An arginine on a helix of the target, an Asp23/Gls24 family envelope stress response protein from Gordonia, is the landmark of this binding site. Several parts of the starting design, a 68-residue minibinder, gather around it.

Target sequence: MAPPSADDALVKDIAAAVLAVPGVVELDGGMFGEVATYLPGERVSGIRLSDEEGSVHIVVDLRHDLREVAAQVADTASEISGRRFSVTIEDVTTGEPAAAGTATTESEGELDD

Starting binder: PPPPEGDYWNVYLEPDGTLVLESDEPNIRVAVPVGEEVRRAFAGIDRRVTDAEAQAILRLVVALRRAQ

Predicted complex (target, then binder):
């Protein structure tokens, strides 16, 4: 295991702060987890931090204004790291989960998500 | 008058069937997979939309996804 770096601490702080932004459902590293930061003994999905910039990948709840959510995410991440951040929204929800993936399928699967 | 600066999204379809909405301020990219009906509807489109339009488009995409 490589020892944690200053950037490792920033990535953890960014992840926590991003998840706290209203409207953020989760961090999303893509279909194969390709967007992630690897830390000693753990992995932070959906965040990449480089020397010049960073990126955050999230799922957002459409009950919130997308621009406001993404702006808050970018501002928060930039404030923590001193880097400019791009925000990628990998998916959206409408605040009505796919009946939690379980509830809807028990009675009416063909109209299910 | 021209559309408001920095308060719009560019909407286009990627060749792989992903609907993309991008904004320059802040640097935001929305990239959602879409079905055939949405791909057909957005084929060849590359234009600006307002925040309200972007929200409406994405709500429709999710609604169509769930109607499948």
């Amino acid at each position: 295991m490589a020892p944690p770096s200053a950037d490792d601490a920033l990535v953890k702080d960014i992840a926590a702060a991003v998840l706290a932004v209203p409207g953020v459902v989760e961090l999303d590293g893509g279909m194969f987890g390709e967007v992630a930061t690897y830390l000693p003994g753990e992995r932070v999905s959906g965040i990449r931090l480089s020397d010049e910039e960073g990126s955050v990948h999230i799922v957002v709840d459409l009950r919130h204004d997308l621009r406001e959510v993404a702006a808050q995410v970018a501002d928060t991440a930039s404030e923590i790291s001193g880097r400019r951040f791009s925000v990628t929204i990998e998916d959206v929800t409408t605040g009505e989960p796919a009946a939690a993936g379980t509830a809807t399928t028990e009675s009416e699967g063909e109209l299910d998500d | 008058p021209p559309p408001p600066e920095g308060d719009y999204w560019n909407v286009y379809l990627e060749p792989d069937g992903t609907l993309v909405l991008e904004s320059d301020e802040p640097n935001i990219r929305v990239a959602v997979p879409v079905g055939e009906e949405v791909r057909r509807a957005f084929a060849g489109i590359d234009r600006r939309v307002t925040d309200a339009e972007a929200q409406a488009i994405l709500r429709l995409v999710v609604a169509l996804r769930r109607a499948q």

That arginine is target R67, contacted by binder residues including W9, S23, I28 and D51. Nearby, the binder's third strand pairs with the backbone of target V87 and I89, while its second helix lies against target L62, L66 and V92. All structures here are computed, and the effects on binding are estimates that no experiment has tested. Each variant is built on, and compared with, the best design so far, called the current lead.

## Variant 1: R29->V, P33->K

On the binder's third strand, R29 makes backbone hydrogen bonds with target V87 and I89, and P33 has no lasting contact. With both mutations, the modelled interaction gets stronger, and this becomes the current lead.

V29 keeps the pairing, K33 stays off the target, and binder R65 gains a hydrogen bond to the backbone of target V92. Adding valine or removing proline may favor a regular strand, but their contributions cannot be separated.

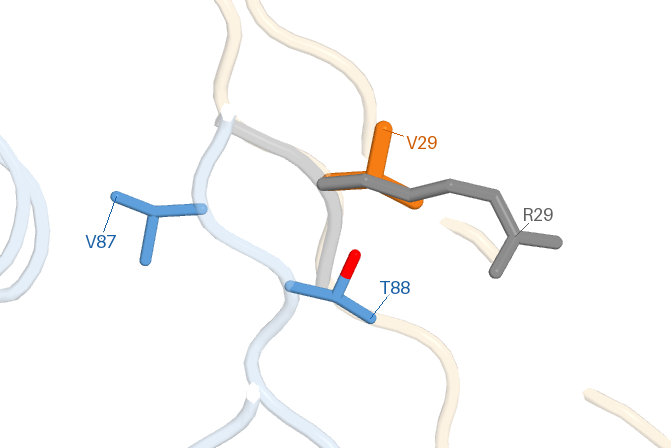
R29->V beside target V87 and T88, with the old side chain gray, the new one orange and target residues blue. Each close-up shows one of several predicted models, with close polar atoms joined by dashes; the description keeps to bonds found in a majority of the models.

## Variant 2: I28->W, Q55->H

Binder I28 rests against target R67 and A70, while Q55, in the second helix, hydrogen bonds to the backbone of target L62, H64 and L66. The modelled interaction hardly changes, so neither mutation is kept.

W28 additionally reaches target A71 and V87, but H55 retains only the hydrogen bond to L66. Extra packing may offset lost polar contacts.

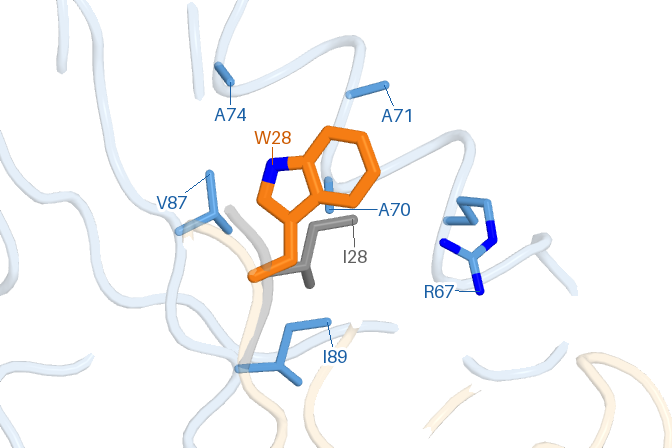
I28->W among target R67, A70, A71 and V87.

## Variant 3: V30->H, Q55->W

The binder's strand residue V30 sits against target I89, and Q55 holds the backbone around target H64. Here the modelled interaction gets much weaker, and the pair is dropped.

No reliable binding arrangement emerges. Polar histidine may suit the hydrophobic contact poorly, and bulky tryptophan cannot both donate and accept hydrogen bonds as glutamine's amide does.

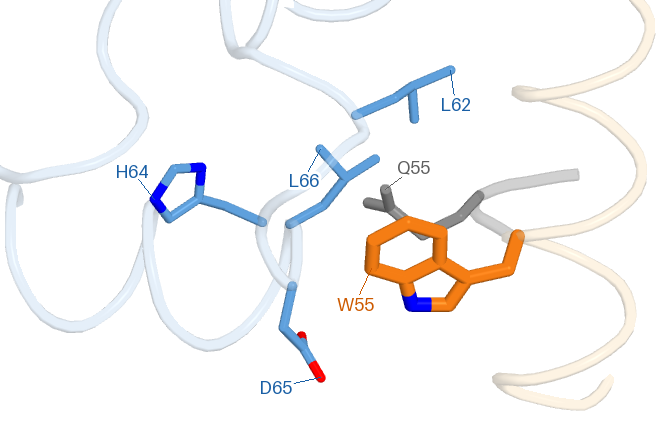
Q55->W with target L62, H64, D65 and L66.

## Variant 4: N27->R

Binder loop residue N27 touches target S86 and pairs with the backbone of V87. Arginine leaves the modelled interaction about the same and is not adopted. Both contacts persist, suggesting that they depend little on this side chain's identity.

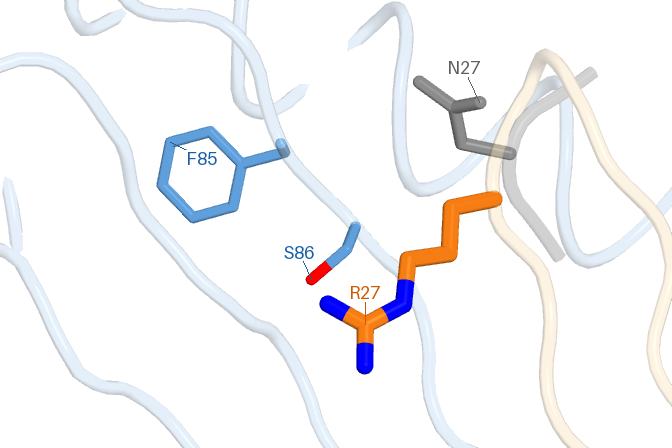
N27->R next to target F85 and S86.

## Variant 5: D7->E, Y8->F, L58->K

Near the binder's N terminus, D7 grazes target R67 and the Y8 backbone hydrogen bonds to it. Binder helix residue L58 nestles among target L62, L66 and V92. The modelled interaction becomes far weaker, and the current lead stands.

The binder can no longer be placed with confidence. Burying lysine's charge among hydrophobic residues is the likeliest cause, although the milder mutations may contribute.

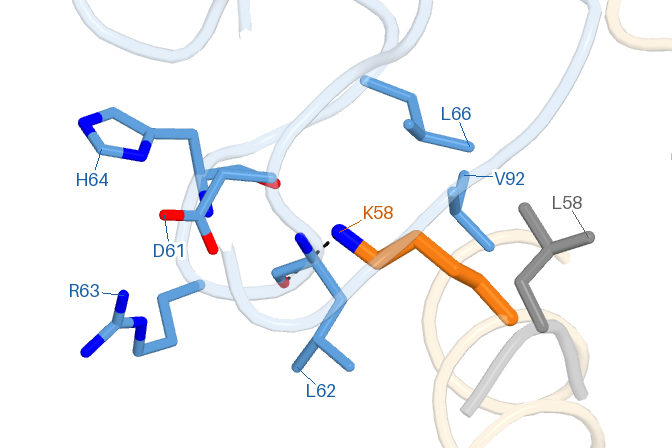
L58->K amid target L62, H64, L66 and V92.

## Variant 6: R65->F

Late in the binder's second helix, R65 forms a salt bridge with target D91 and a hydrogen bond to the backbone of V92. The modelled interaction holds steady, and the mutation is set aside.

F65 makes no stable contact, while the backbone of binder G6 gains a hydrogen bond to target R67. The salt bridge appears dispensable here.

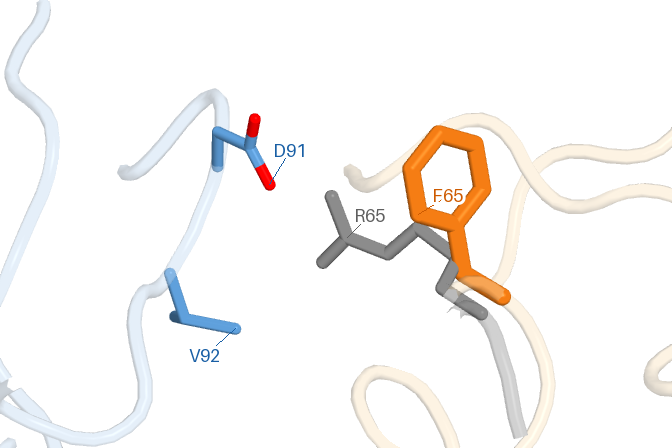
R65->F near target D91 and V92.

## Variant 7: R66->W

Binder R66, near the end of the same helix, leans on target A98. Tryptophan makes little difference to the modelled interaction and is not retained.

W66 finds no regular partner, and binder L58 and R65 lose contacts with target L66 and V92, respectively. The contacts do not explain why this costs so little.

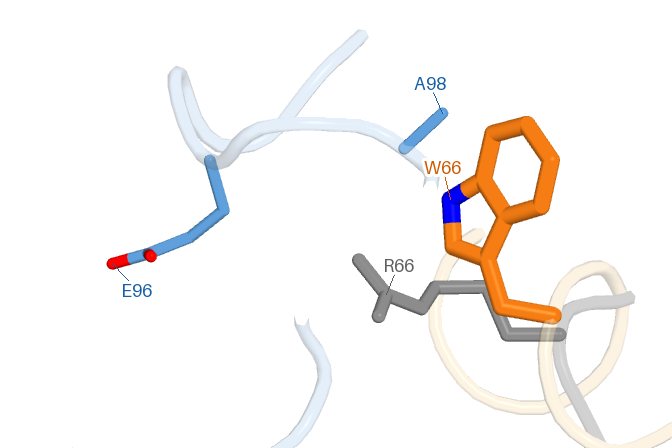
R66->W alongside target E96 and A98.

## Variant 8: D51->N

D51, in the binder's second helix, forms a salt bridge with target R67 but also lies close to the negative charge of target D65. The modelled interaction gets stronger, and N51 enters the current lead.

The neutral amide hydrogen bonds to target D65, and binder D7 now bridges to target R67. Binder N27 and I28 also gain contacts with target F85 and A71. Turning repulsion into a hydrogen bond, at nearly the same side-chain size, probably outweighs the original salt bridge.

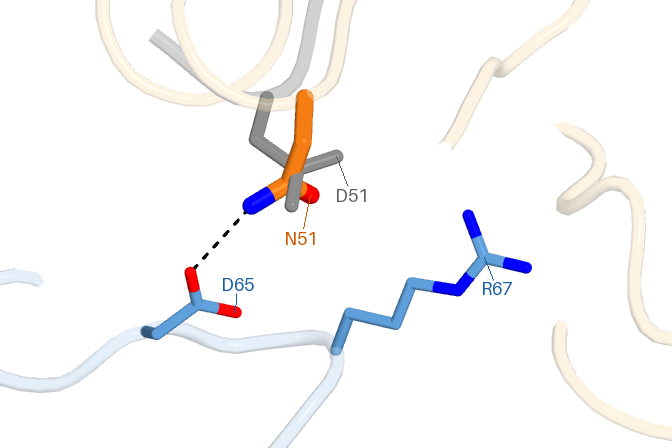
D51->N with target D65 and R67.

## Variant 9: Y8->I, R66->P

Y8, on the binder's first strand, now only brushes target R67, and binder R66 has a salt bridge to target E96. These mutations weaken the modelled interaction and are discarded.

I8 settles against target R67, but P66 loses its partner, and the binder's contacts with target F85, S86 and A71 fall away. Proline lacks a backbone NH and may distort the helix end, though losing the tyrosine could also matter.

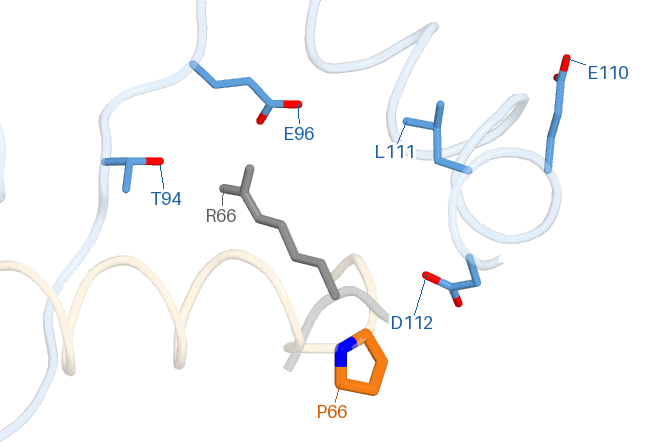
R66->P with target residues including T94 and E96.

## Variant 10: V29->R, N51->Q

Binder V29 pairs with the target strand and touches its T88, while binder N51 hydrogen bonds to target D65. A much weaker modelled interaction results, so the current lead is unchanged.

R29 keeps the pairing without touching target T88, and Q51 still bonds to target D65, yet contacts with target F85, A71 and L66 are lost elsewhere. The longer glutamine may nudge the helix out of position, but neither mutation is tested alone.

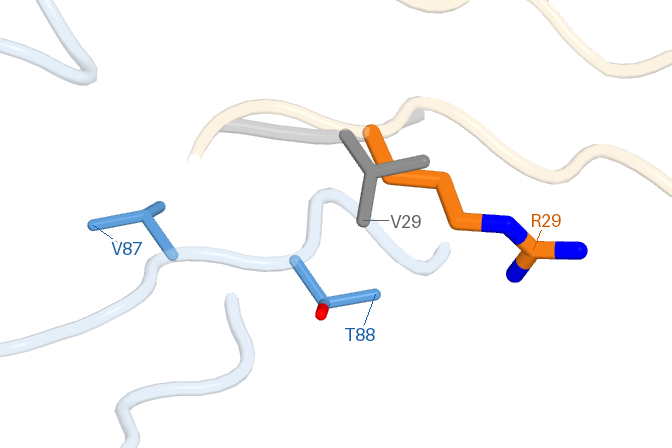
V29->R beside target V87 and T88.

## Variant 11: D7->G, E25->D, V29->R

In the binder's loops, D7 forms a salt bridge with target R67, and E25 skims target R67 and A71. Binder V29 lies against target T88. The modelled interaction gets stronger, and all three mutations carry forward.

G7 and D25 only graze target R67, R29 keeps both the pairing and the T88 contact, and binder N27 shifts from target F85 and S86 to R84. These contacts offer no clear reason for the gain. Arginine is evidently acceptable at position 29, which casts more suspicion on Q51 in variant 10.

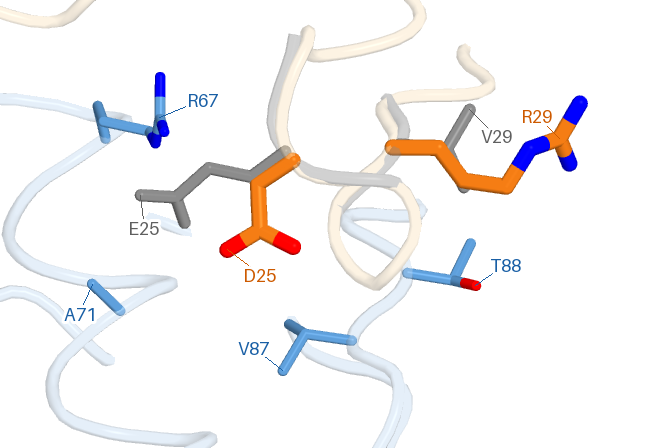
V29->R and E25->D with target R67, A71, V87 and T88.

## Variant 12: S23->A, D25->P, R65->L

S23, on the binder's second strand, hydrogen bonds to target R67, which binder D25 lightly touches. Binder R65 bridges to target D91. The modelled interaction weakens sharply, and nothing is kept.

The hydrogen bond and salt bridge vanish, as does packing by binder N27, I28 and R59, although P26 gains contact with target A71. Since variant 6 tolerates losing the bridge, a loop stiffened by consecutive prolines is a plausible cause.

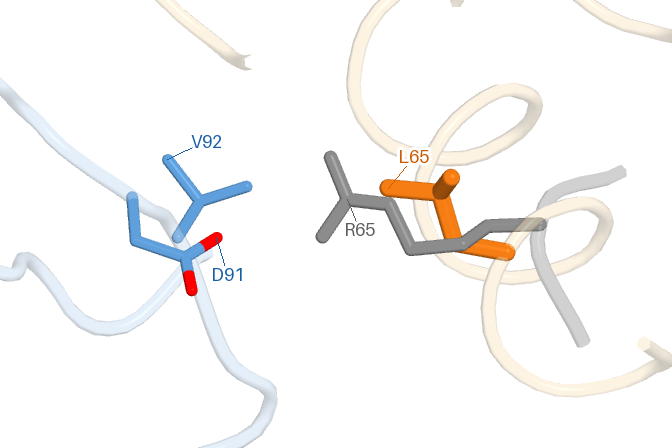
R65->L near target D91 and V92.

## Variant 13: A31->V

A31, on the binder's third strand, pairs with the backbone of target I89. The modelled interaction is essentially unchanged, so alanine stays. V31 preserves the pairing and touches target E90, while binder N27 leaves target R84, perhaps an even trade.

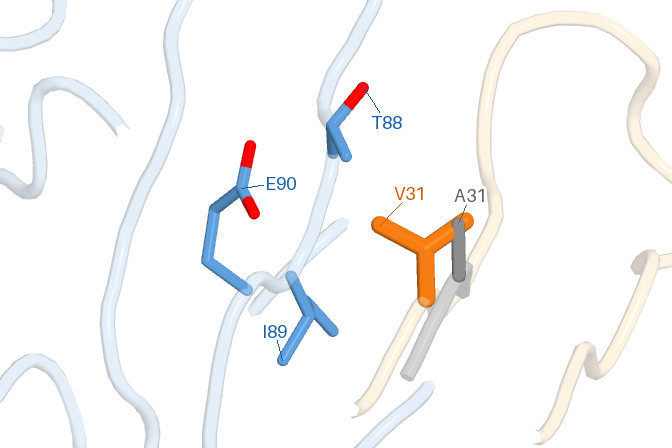
A31->V across from target T88, I89 and E90.

## Variant 14: S23->D

Binder S23 offers target R67 a small, neutral hydrogen-bonding partner. With aspartate, the modelled interaction gets weaker, and serine is retained.

D23 does form a salt bridge with the arginine, but binder N27 loses target R84. Stripping water from a carboxylate and placing it beside the binder's acidic D24 and D25 may cost more than the bridge returns.

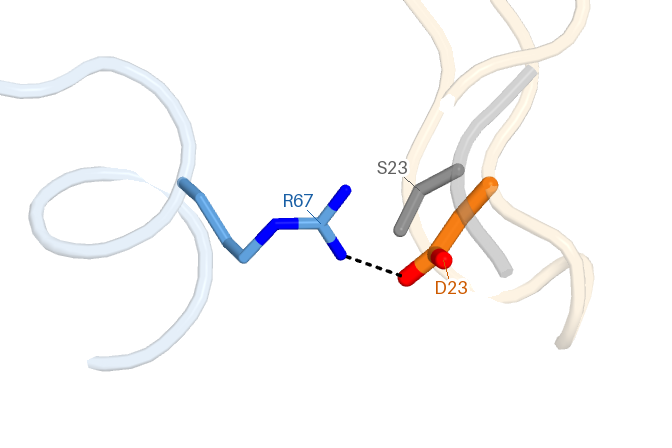
S23->D facing target R67.

## Variant 15: G7->S, L60->R

Binder loop residue G7 scarcely reaches target R67, and L60, in the second helix, has no persistent target contact. Together the mutations make the modelled interaction stronger, and both join the current lead.

Neither new side chain adds a contact, though binder R66 gains a hydrogen bond to the backbone of target E96. The benefit may be indirect, through a less floppy loop or a more polar helix surface.

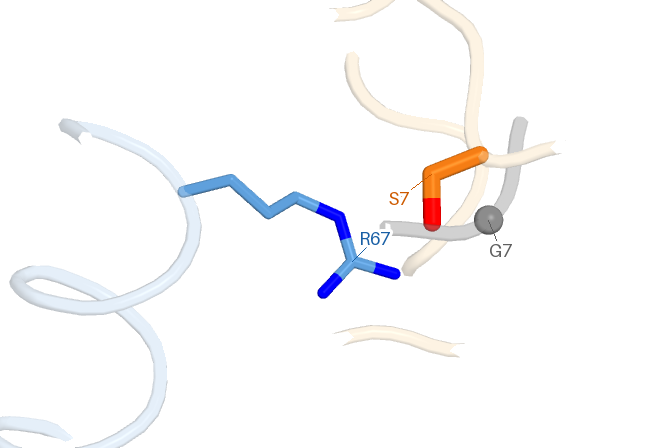
G7->S near target R67.

## Variant 16: W9->V, S23->E, R66->F

W9, on the binder's first strand, covers target L66 and R67. Binder S23 bonds to target R67, and binder R66 hydrogen bonds to target T94 and E96. The modelled interaction gets far weaker, and the variant is rejected.

V9 and F66 both lose hold of the target. E23 bridges to target R67, but binder D24 loses its own bridge there. Removing the broad tryptophan ring probably hurts, and the acid at position 23 echoes variant 14.

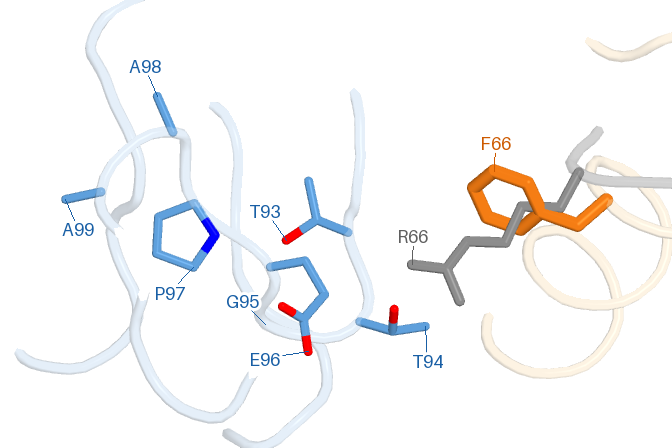
R66->F along the target stretch from T93 to A99.

## Variant 17: P1->A, D25->E, R29->D

Binder P1 has no regular contact, D25 brushes target R67, and R29 pairs with the target strand while touching its T88. This combination greatly weakens the modelled interaction and is not carried forward.

No dependable docking is predicted. The current lead has carried E25 before, so suspicion falls on D29: aspartate is a poor strand former and adds negative charge near an acidic target.

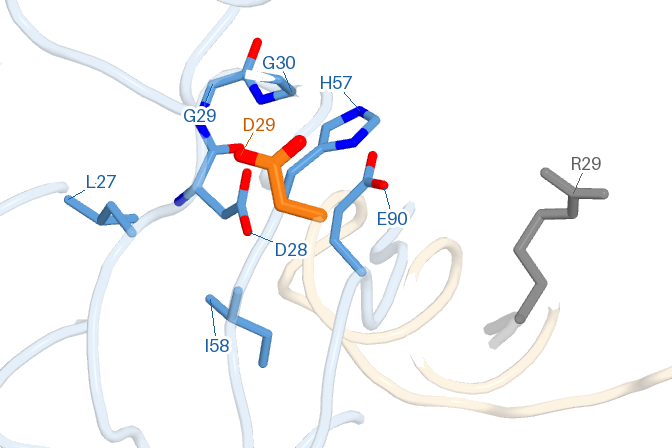
R29->D laid onto the earlier design's pose, with target residues including D28, H57 and E90.

## Variant 18: D24->F, R66->D

Binder loop residue D24 has a salt bridge to target R67, and binder R66 engages target T94 and E96. The modelled interaction gets weaker, leaving the current lead in place.

Neither replacement keeps a stable contact. Phenylalanine cannot supply the lost charge, and D66 may be repelled by target E96.

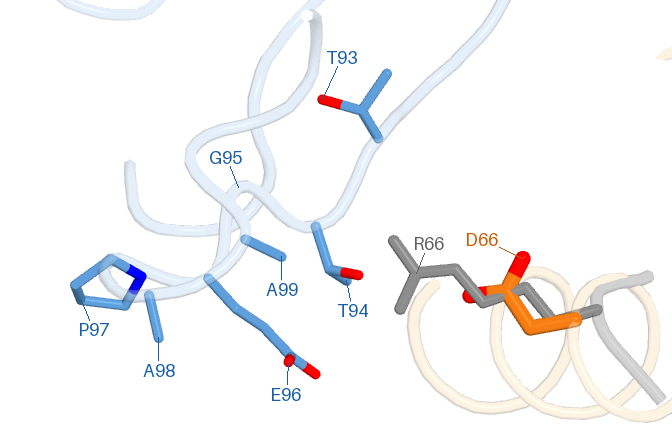
R66->D with target residues T93 through A99.

## Variant 19: S23->N, D24->E

Binder S23 and D24 meet target R67 through a hydrogen bond and a salt bridge, respectively. The modelled interaction stays about level, and neither mutation is adopted.

N23 only skims the arginine, and E24 makes no consistent contact. Those bonds therefore seem less important than their appearance suggests, at least when the replacements remain polar.

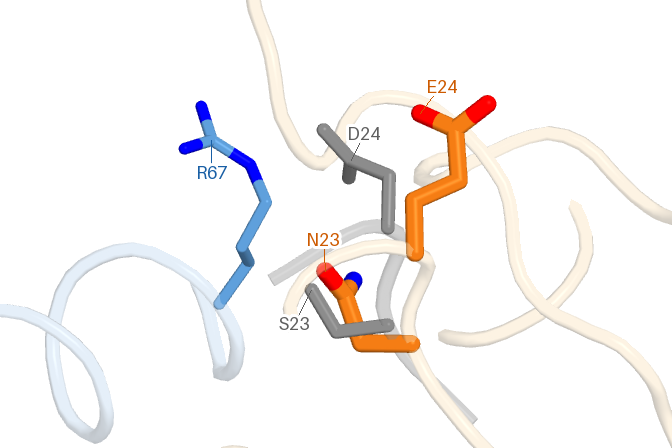
S23->N and D24->E around target R67.

## The final design

The best design overall is variant 15, whose modelled interaction is much stronger than the starting design's and whose interface is confidently predicted. It carries D7->S, E25->D, P33->K, D51->N and L60->R, with position 29 back at arginine.

Final binder: PPPPEGSYWNVYLEPDGTLVLESDDPNIRVAVKVGEEVRRAFAGIDRRVTNAEAQAILRRVVALRRAQ

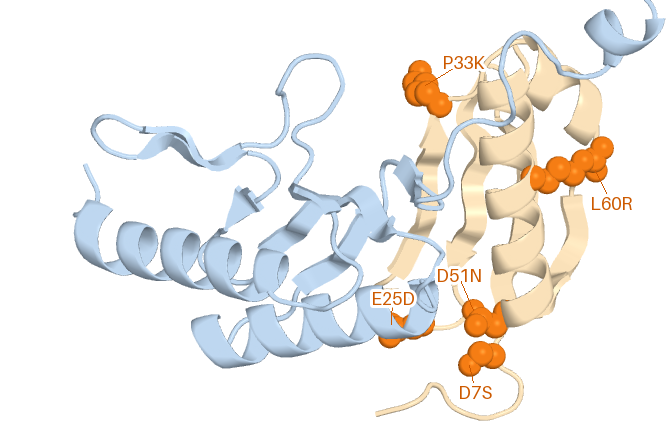
The whole final complex, with the target pale blue, the binder pale orange and side chains that differ from the start as orange spheres.

## What this target wants

The predictions favor a binder that pairs with target V87 and I89 through the backbone of its positions 27, 29 and 31, with valine or arginine at 29. They favor hydrophobic side chains around that pairing: binder W9 against target L66 and R67, I28 against target A70 and A71, V30 against target I89, and L58 and V62 along the target surface formed by L62, L66 and V92.

Among the binder's polar positions, the clearest preference is neutral asparagine at 51, facing target D65, the only gain traced to a single mutation. The favored design also has glutamine at 55 for the target backbone, a small neutral residue at 23, and arginine at 66 near target E96. The salt bridges from binder D24 and R65 appear optional.

The predictions argue against an acid at binder position 23 or 51, even when it bridges to target R67. Less certainly, because the mutations come in groups, they disfavor aspartate at 29 or 66, lysine at 58, histidine at 30, tryptophan at 55, glutamine at 51, a small residue at 9, and proline at 25 or 66.